# Shaping a helical minibinder against ClpS

The target was ClpS from Bacteroidota, an adaptor that delivers substrates to the ATP-dependent Clp protease. The chain used here may be just one domain of the protein.

Target sequence: MKEKSKVHESIDSGKNKIWSLTLYNDDIHTFDYVIKALIEVCGHDFVQAEQCAFITHYKGRCQVRTGEREDLKPMKERLVVKELKAIIE

Starting binder, 94 residues: VSKELKKELKYYSKRLGELKKIFKKFKKEISAESFEELIEEVAEARHKIIKLFEENKEETKNPKVGDKAFKIQTGLVKLSKKAEKEYKKAIAAQ

This is the structural model for those sequences.
């Protein structure tokens, strides 16, 4: 697990920890499908969604949102319902 | 890599350069109509690059092709954001 409590003394400063919601490439869905999902779920504008879909395809993954884990969880769940590979890390 | 794919990528690499020059010229004019037109042309180019990748998924796995297309797309996205920012400034100045 990437999120181990490695730094014990600084854990309470983690109240402002910024998490990442990352979309992973699956080679199954079209760019249009991914773009629409990012706009609907993550609140991207069209240009941002296009860029993220392209990065996901070419680089294998793309950070699509950052924030608190509680805010990212429902977004991740909605992406998973759409059969997309999304991870909070 | 297909001859047609290479030709399209070369075309859009040159087109990005042309659109950047047009942006710089229009920035001095501060014209909302000019930026609206530029935004549309850049968006068309972005769309064409995406379609090119979708239609050639296997060939674009070649890093030489993929890196070139990625650079072009990234440049077009950056230009879109700049042009949209200038458009909003021009509208607000009216």
């Amino acid at each position: 697990m990437k999120e181990k409590s490695k730094v014990h003394e600084s854990i309470d400063s983690g109240k402002n920890k910024i998490w990442s919601l990352t979309l992973y490439n699956d080679d199954i869905h079209t760019f249009d499908y991914v773009i629409k999902a990012l706009i609907e779920v993550c609140g991207h504008d069209f240009v941002q969604a296009e860029q993220c879909a392209f990065i996901t395809h070419y680089k294998g993954r793309c950070q699509v949102r950052t924030g608190e884990r509680e805010d990212l969880k429902p977004m991740k769940e909605r992406l998973v319902v759409k059969e997309l590979k999304a991870i909070i890390e | 890599v297909s001859k047609e794919l290479k030709k399209e990528l070369k075309y859009y690499s040159k087109r990005l350069g042309e659109l950047k020059k047009i942006f710089k010229k229009f920035k001095k004019e501060i014209s909302a109509e000019s930026f609206e037109e530029l935004i549309e042309e850049v968006a068309e180019a972005r769309h064409k690059i995406i379609k090119l990748f979708e239609e050639n998924k296997e060939e674009t796995k070649n890093p030489k092709v993929g890196d070139k297309a990625f650079k072009i797309q990234t440049g077009l996205v950056k230009l879109s954001k700049k042009a949209e920012k200038e458009y909003k400034k021009a509208i607000a100045a009216q």

The site on ClpS was mostly helical. It combined an aromatic patch (F31, F54, H57 and Y58) with the aliphatic V47 and I55 and the polar or charged D45, E50, Q51 and K59. The binder faced it mainly with helices 2 and 4.

All structures and outcomes here were computed, and none was tested at the bench. Each step mutated the best design so far. Target residues are labelled as ClpS, and all others belong to the binder.

## Step 1: R46N/E84Q

R46, on helix 2, lay against ClpS E50 and formed a salt bridge with it, while E84, on helix 4, only grazed ClpS V47. Computed binding went down, and the pair was dropped. The variant could not be placed reliably. A short, neutral asparagine cannot keep the salt bridge, a plausible cause, although E84Q may have contributed.

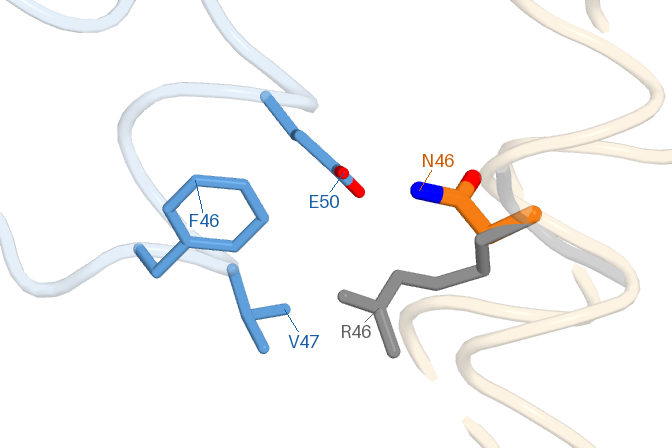
R46N overlaid on the earlier pose near ClpS F46, V47 and E50, with the old side chain gray, the new one orange and target residues blue. Only one of the repeated predictions is pictured each time, with dashes for its possible hydrogen bonds; the text counts only contacts that most of the models share.

## Step 2: A69M

A69, on helix 4, made only glancing contact with ClpS F54. With methionine, computed binding went up sharply, and this became the best design so far. M69 itself still hardly reached ClpS F54. Elsewhere, S80 and K81 gained contact with ClpS V47, while E54 left ClpS T30 and K57 eased away from ClpS H57. The larger side chain may have reseated the binder, but its own contacts do not explain the gain.

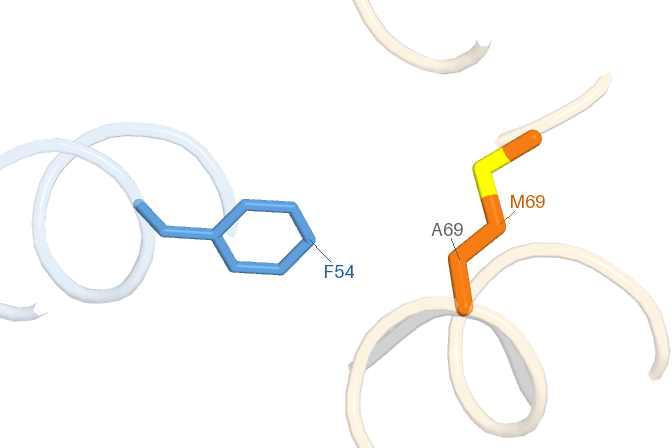
A69M beside ClpS F54.

## Step 3: R46V

R46 still held its salt bridge to ClpS E50. Valine was predicted to be severely damaging and was rejected. No dependable binding arrangement emerged. Made alone, this mutation showed that the position mattered, probably because pairing with the glutamate takes both reach and positive charge.

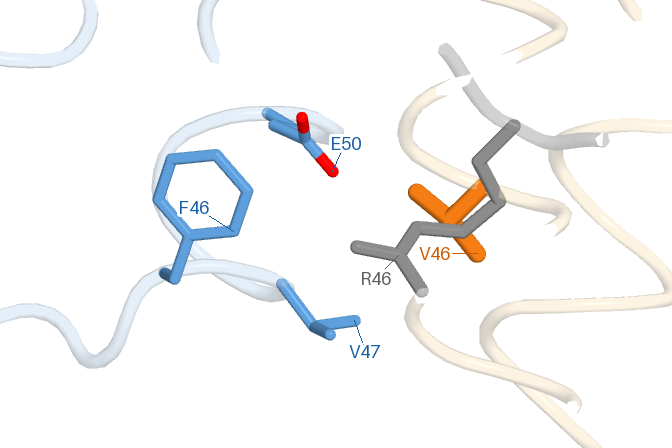
R46V with ClpS F46, V47 and E50.

## Step 4: F53M/E54I

On helix 2, F53 nestled among ClpS F31, F54, H57 and Y58, and E54 touched ClpS F31 and hydrogen-bonded to its backbone. The predicted effect was strongly negative, so neither mutation was kept. M53 lost ClpS Y58, and I54 kept the packing without the hydrogen bond. A new hydrogen bond from H47 to ClpS E50 and a salt bridge from K57 to ClpS D27 did not compensate. Taking a ring out of an aromatic cluster may have been the main cost.

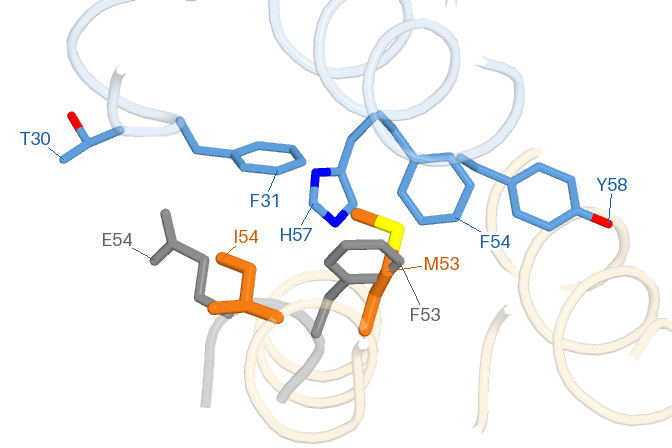
F53M/E54I among ClpS T30, F31, F54, H57 and Y58.

## Step 5: V77N

V77, on helix 4, rested on ClpS V47 and Q51. Computed binding went down steeply, and valine stayed. The complex was too uncertain for contacts to be read. Asparagine is similar in size, so the likely problem was burying a polar amide against the target's valine.

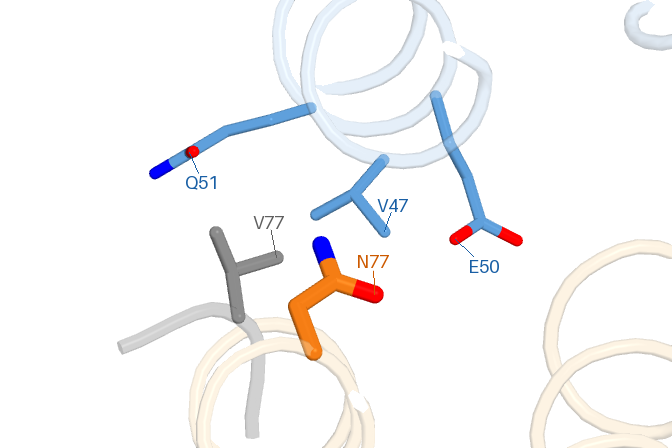
V77N near ClpS V47, E50 and Q51.

## Step 6: E54L/Q73H

E54 contacted ClpS F31 and its backbone, while Q73, on helix 4, leaned on ClpS F54. The pair was predicted to be advantageous and was carried forward. L54 still lay against ClpS F31, without the hydrogen bond, though F53 lost touch with that ring. H73 kept ClpS F54 and added packing and a hydrogen bond to ClpS E50. A small polar ring seems suited to a spot between an aromatic and an acid, but the leucine could share the credit.

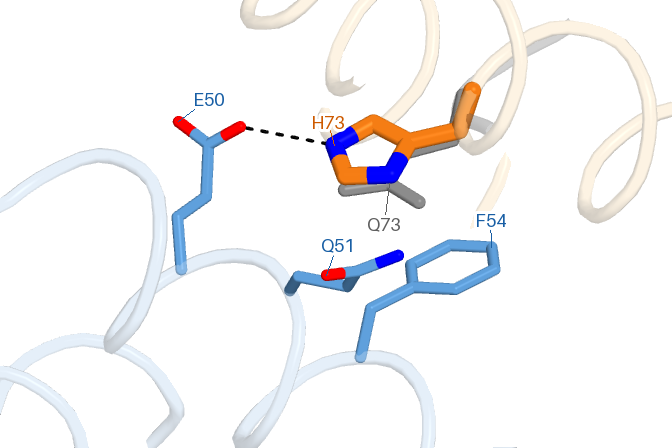
Q73H with ClpS E50, Q51 and F54.

## Step 7: R46K/G66F

R46 paired with ClpS E50, and G66, on helix 4, just brushed ClpS Y58. The predicted effect was heavily negative, and both mutations were discarded. The variant found no convincing position on the target. Lysine keeps the charge but may miss arginine's hydrogen-bonding geometry, and a phenyl ring might not fit where glycine sat.

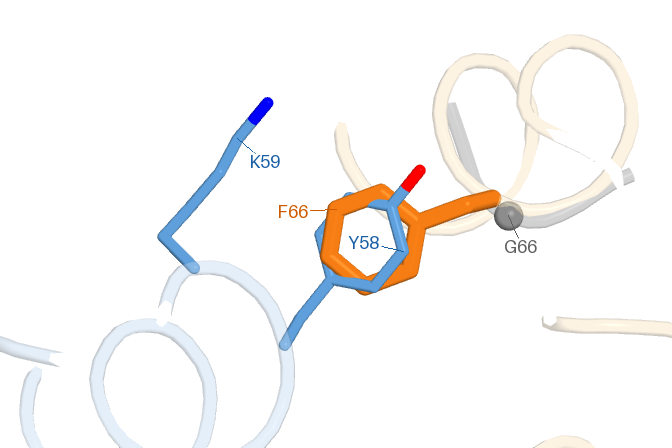
G66F overlaid on the earlier pose, beside ClpS Y58 and K59.

## Step 8: V77L/E84V

V77 sat against ClpS V47 and Q51, and E84 lay near the similarly charged ClpS D45. Computed binding went down a long way, and the pair was set aside. The modelled placement was unreliable. Removing a charge repulsion should be harmless in itself, so crowding by leucine is one possibility, and valine's weak helix preference at 84 is another.

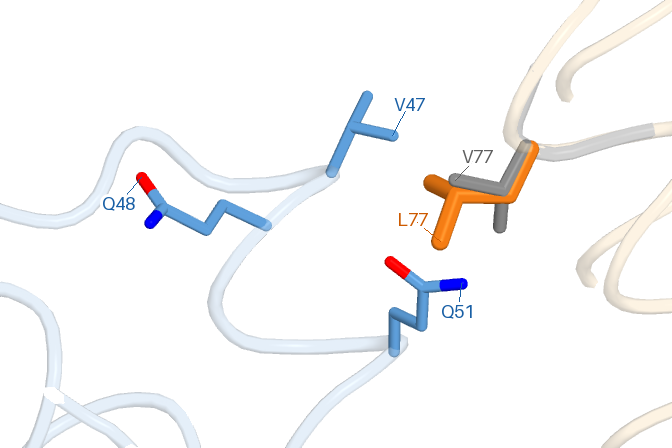
V77L overlaid on the earlier pose, near ClpS V47, Q48 and Q51.

## Step 9: G66Y/F70V

G66 lay at the edge of ClpS Y58, and F70, a helical turn along, covered ClpS I55, Y58 and K59. These mutations were predicted to be very damaging and were not retained. No clear interface remained to inspect. Valine probably could not cover the same surface, and a ring at 66 may have been an obstacle.

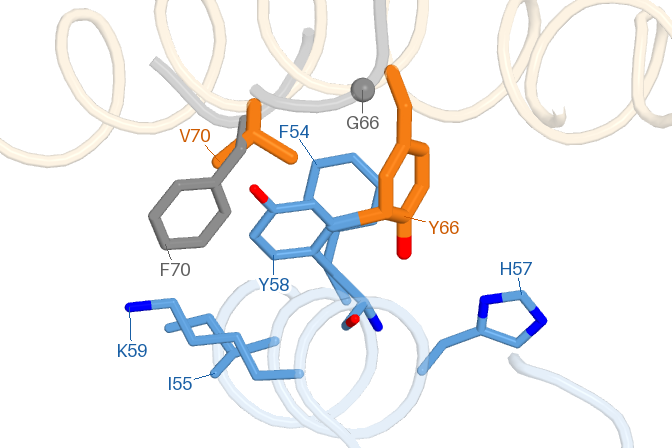
G66Y/F70V with ClpS F54, I55, H57, Y58 and K59.

## Step 10: F53Y/K81M

F53 now touched ClpS F54, H57 and Y58, while K81, on helix 4, met ClpS V47. Computed binding went up, making this the best design so far. Y53 kept those neighbours, regained ClpS F31 and hydrogen-bonded to ClpS H57. M81 stayed on ClpS V47. Either could have helped, since tyrosine added a polar contact without giving up the ring, and methionine offered the valine a nonpolar partner.

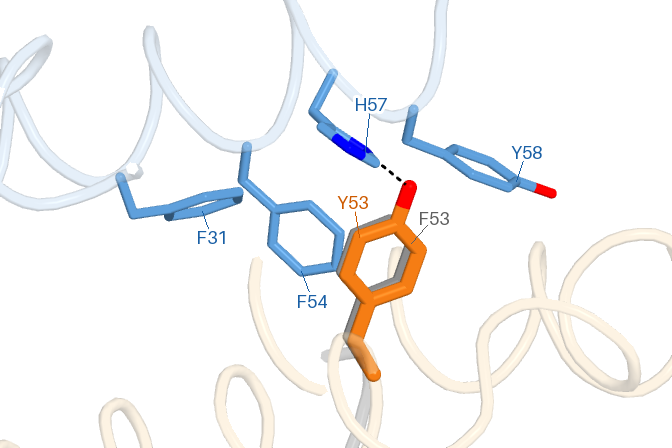
F53Y among ClpS F31, F54, H57 and Y58.

## Step 11: I50F/F70Y

I50, on helix 2, contacted ClpS F31 and E50, and F70 lay across ClpS I55, Y58 and K59. The predicted effect was strongly negative, and the pair was rejected. Yet both new rings kept those partners and added ClpS F54, while H73 gained ClpS Q51. The contacts do not explain the loss, though the extra bulk may have strained the fit.

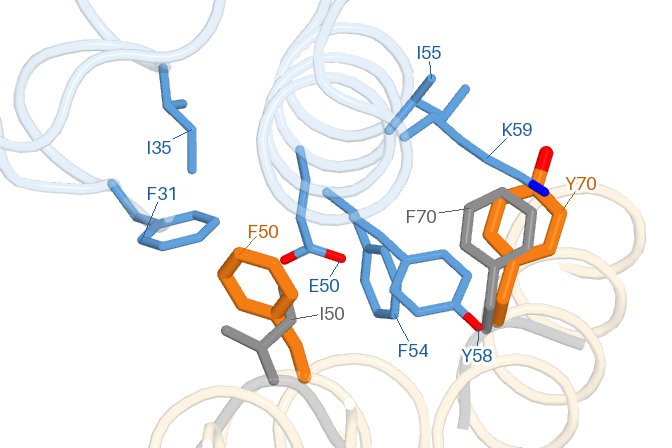
I50F/F70Y with ClpS F31, I35, E50, F54, I55, Y58 and K59.

## Step 12: R46Y/V77A

R46 supplied the salt bridge to ClpS E50, and V77 the contact with ClpS V47 and Q51. Computed binding went down drastically, so both original residues stayed. The binder had no well-defined position. Tyrosine lacks the charge and alanine fills less space, so both helices may have lost their hold.

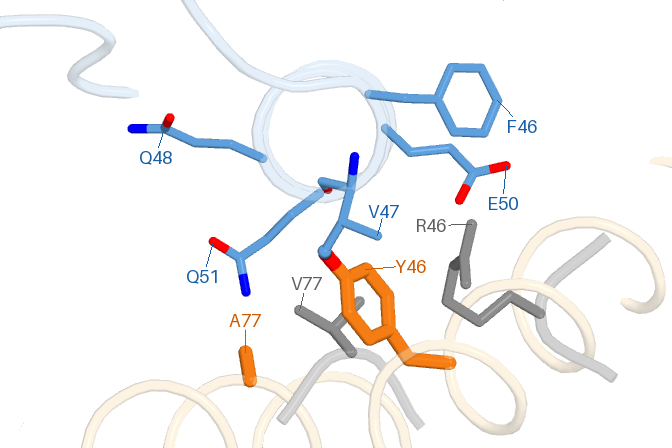
R46Y/V77A near ClpS F46, V47, Q48, E50 and Q51.

## Step 13: I50A/S80Q

I50 bore on ClpS F31 and E50, and S80, on helix 4, on ClpS V47. The combination was predicted to be highly damaging and was dropped. A50 lost ClpS F31 and scarcely reached ClpS E50, whereas Q80 kept ClpS V47. That suggests a gap left by alanine, without clearing the glutamine.

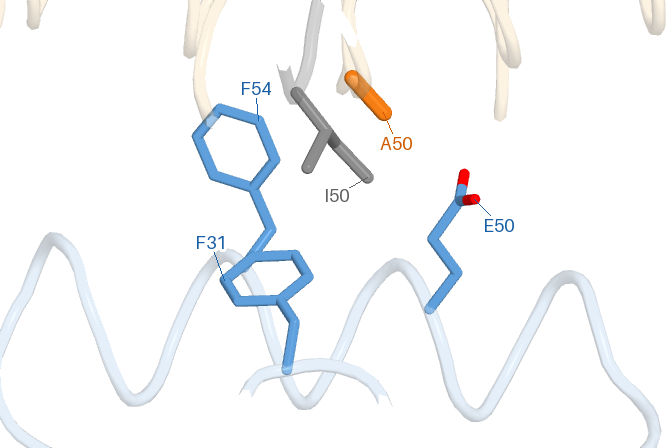
I50A with ClpS F31, E50 and F54.

## Step 14: V42L

V42, on helix 2, had no consistent contact with the target. Leucine was predicted to be tolerated but brought no clear gain, so valine stayed. L42 also remained off the interface, which probably explains the neutral result, although M81 picked up ClpS Q48.

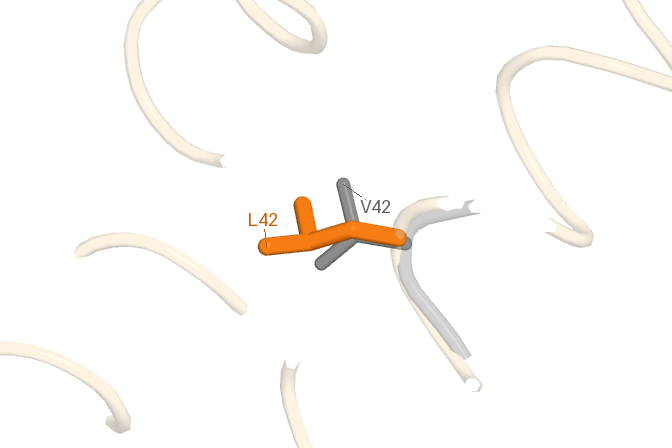
V42L, with no target residue near enough to be drawn.

## Step 15: F70Y

F70 rested on ClpS I55, Y58 and K59. Computed binding was essentially unchanged, and phenylalanine was retained. Y70 had the same partners, suggesting that the ring mattered and the hydroxyl added little. This also pointed to I50F, alone or in combination with the tyrosine, as the problem in step 11.

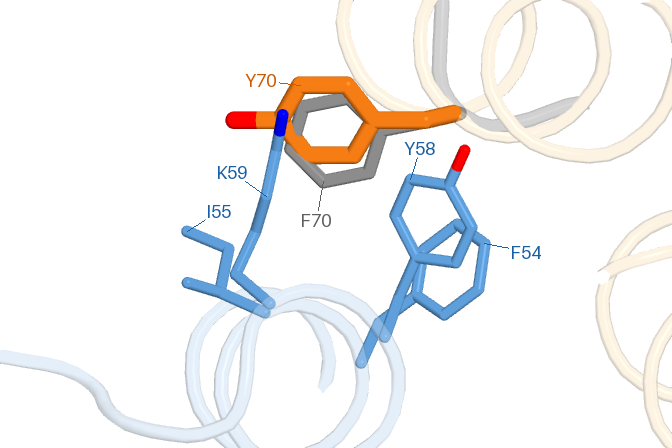
F70Y beside ClpS F54, I55, Y58 and K59.

## Step 16: K57E/E84D

K57, on helix 3, only skimmed ClpS H57, and E84 remained close to the acidic ClpS D45. The predicted effect was neutral, and the pair was not adopted. E57 was just as peripheral, and D84 made no lasting target contact. Neither the charge at 57 nor the repulsion at 84 seemed important, unless their effects cancelled.

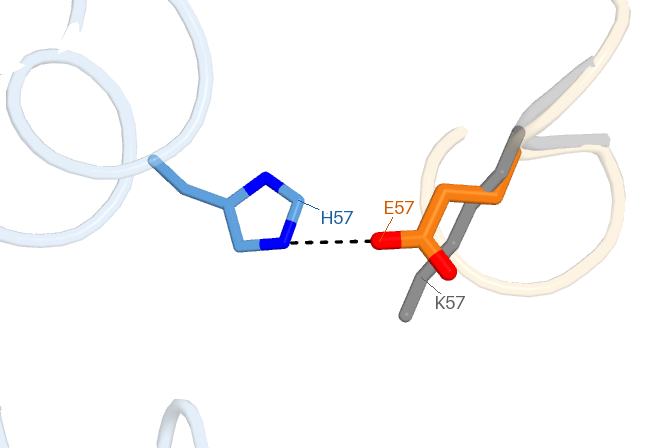
The binder's K57E beside ClpS H57.

## Step 17: Y53F/H73W

Y53 sat in the aromatic patch, hydrogen-bonded to ClpS H57, while H73 touched ClpS F54 and hydrogen-bonded to ClpS E50. Computed binding went down sharply, and the variant was discarded. It gave no trustworthy complex. Phenylalanine at 53 had been accommodated in earlier designs, so the bulky tryptophan was the likelier cause.

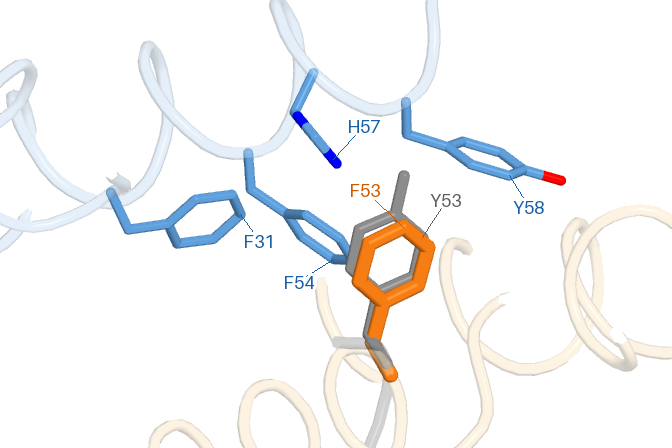
Y53F among ClpS F31, F54, H57 and Y58.

## Step 18: F26V/L54M

F26, on helix 1, made no regular contact with the target, and L54 lay against ClpS F31. The pair was predicted to be tolerated, with too little difference to replace the best design so far. V26 stayed off the interface and M54 kept ClpS F31, suggesting that this ring accepts more than one nonpolar partner.

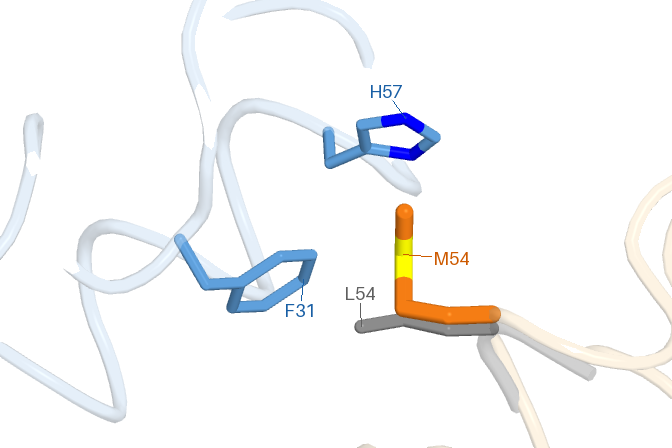
L54M near ClpS F31 and H57.

## Step 19: F70R/H73Y

F70 covered ClpS I55, Y58 and K59, and H73 spanned ClpS E50 and F54. The predicted effect was severely negative, and neither mutation was kept. The binder could not be positioned with any certainty. Arginine may have been repelled by ClpS K59, and tyrosine, like tryptophan, may have been too large for position 73.

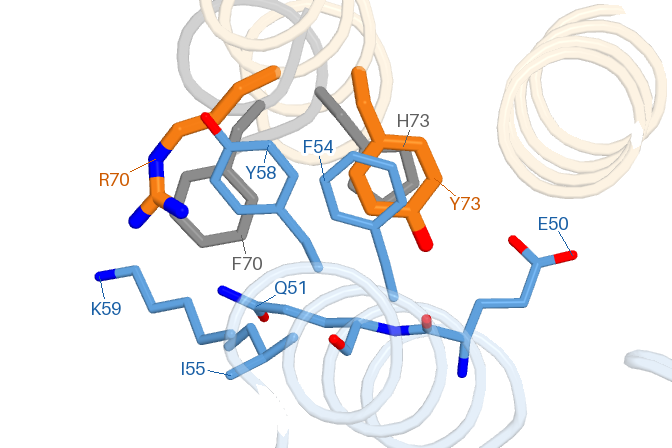
F70R/H73Y with ClpS E50, Q51, F54, I55, Y58 and K59.

## The final design

The best design overall came from step 10 and carried F53Y/E54L/A69M/Q73H/K81M. Its computed binding was far better than that of the starting binder, and its interface was predicted with confidence.

Final sequence: VSKELKKELKYYSKRLGELKKIFKKFKKEISAESFEELIEEVAEARHKIIKLYLENKEETKNPKVGDKMFKIHTGLVKLSMKAEKEYKKAIAAQ

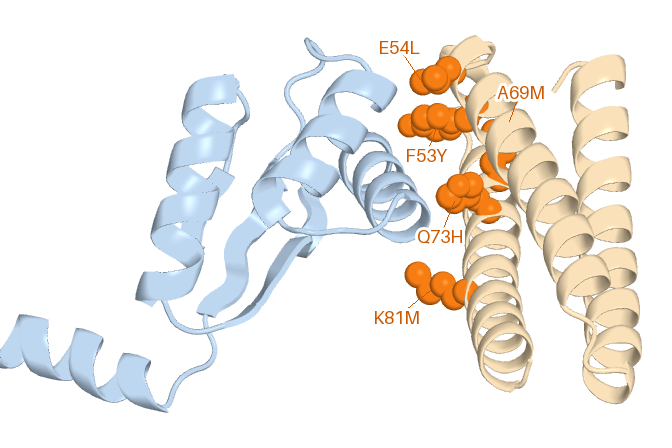
The final complex, with ClpS pale blue, the binder pale orange and the side chains that differ from the start as orange spheres.

## What ClpS wants from a binder

The predictions favored surrounding ClpS E50 with polar partners: a salt bridge from R46 and hydrogen bonds from H47 and H73. Over the aromatic patch they favored rings, with tyrosine at 53 bonding to ClpS H57 and either phenylalanine or tyrosine at 70. D67 hydrogen-bonded to ClpS Y58 in both the starting and final designs, but was never varied.

Around these anchors, the predictions favored medium-sized nonpolar side chains: isoleucine at 50 and leucine or methionine at 54 against ClpS F31, and valine at 77 and methionine at 81 against ClpS V47. Methionine at 69 gave the largest computed gain, apparently indirectly.

They argued against replacing R46, making 77 polar, resizing 50 or 77, removing the ring at 53 or 70, and putting large aromatics at 66 or 73. Only the first two warnings rest on single mutations, and the rest are inferred from pairs.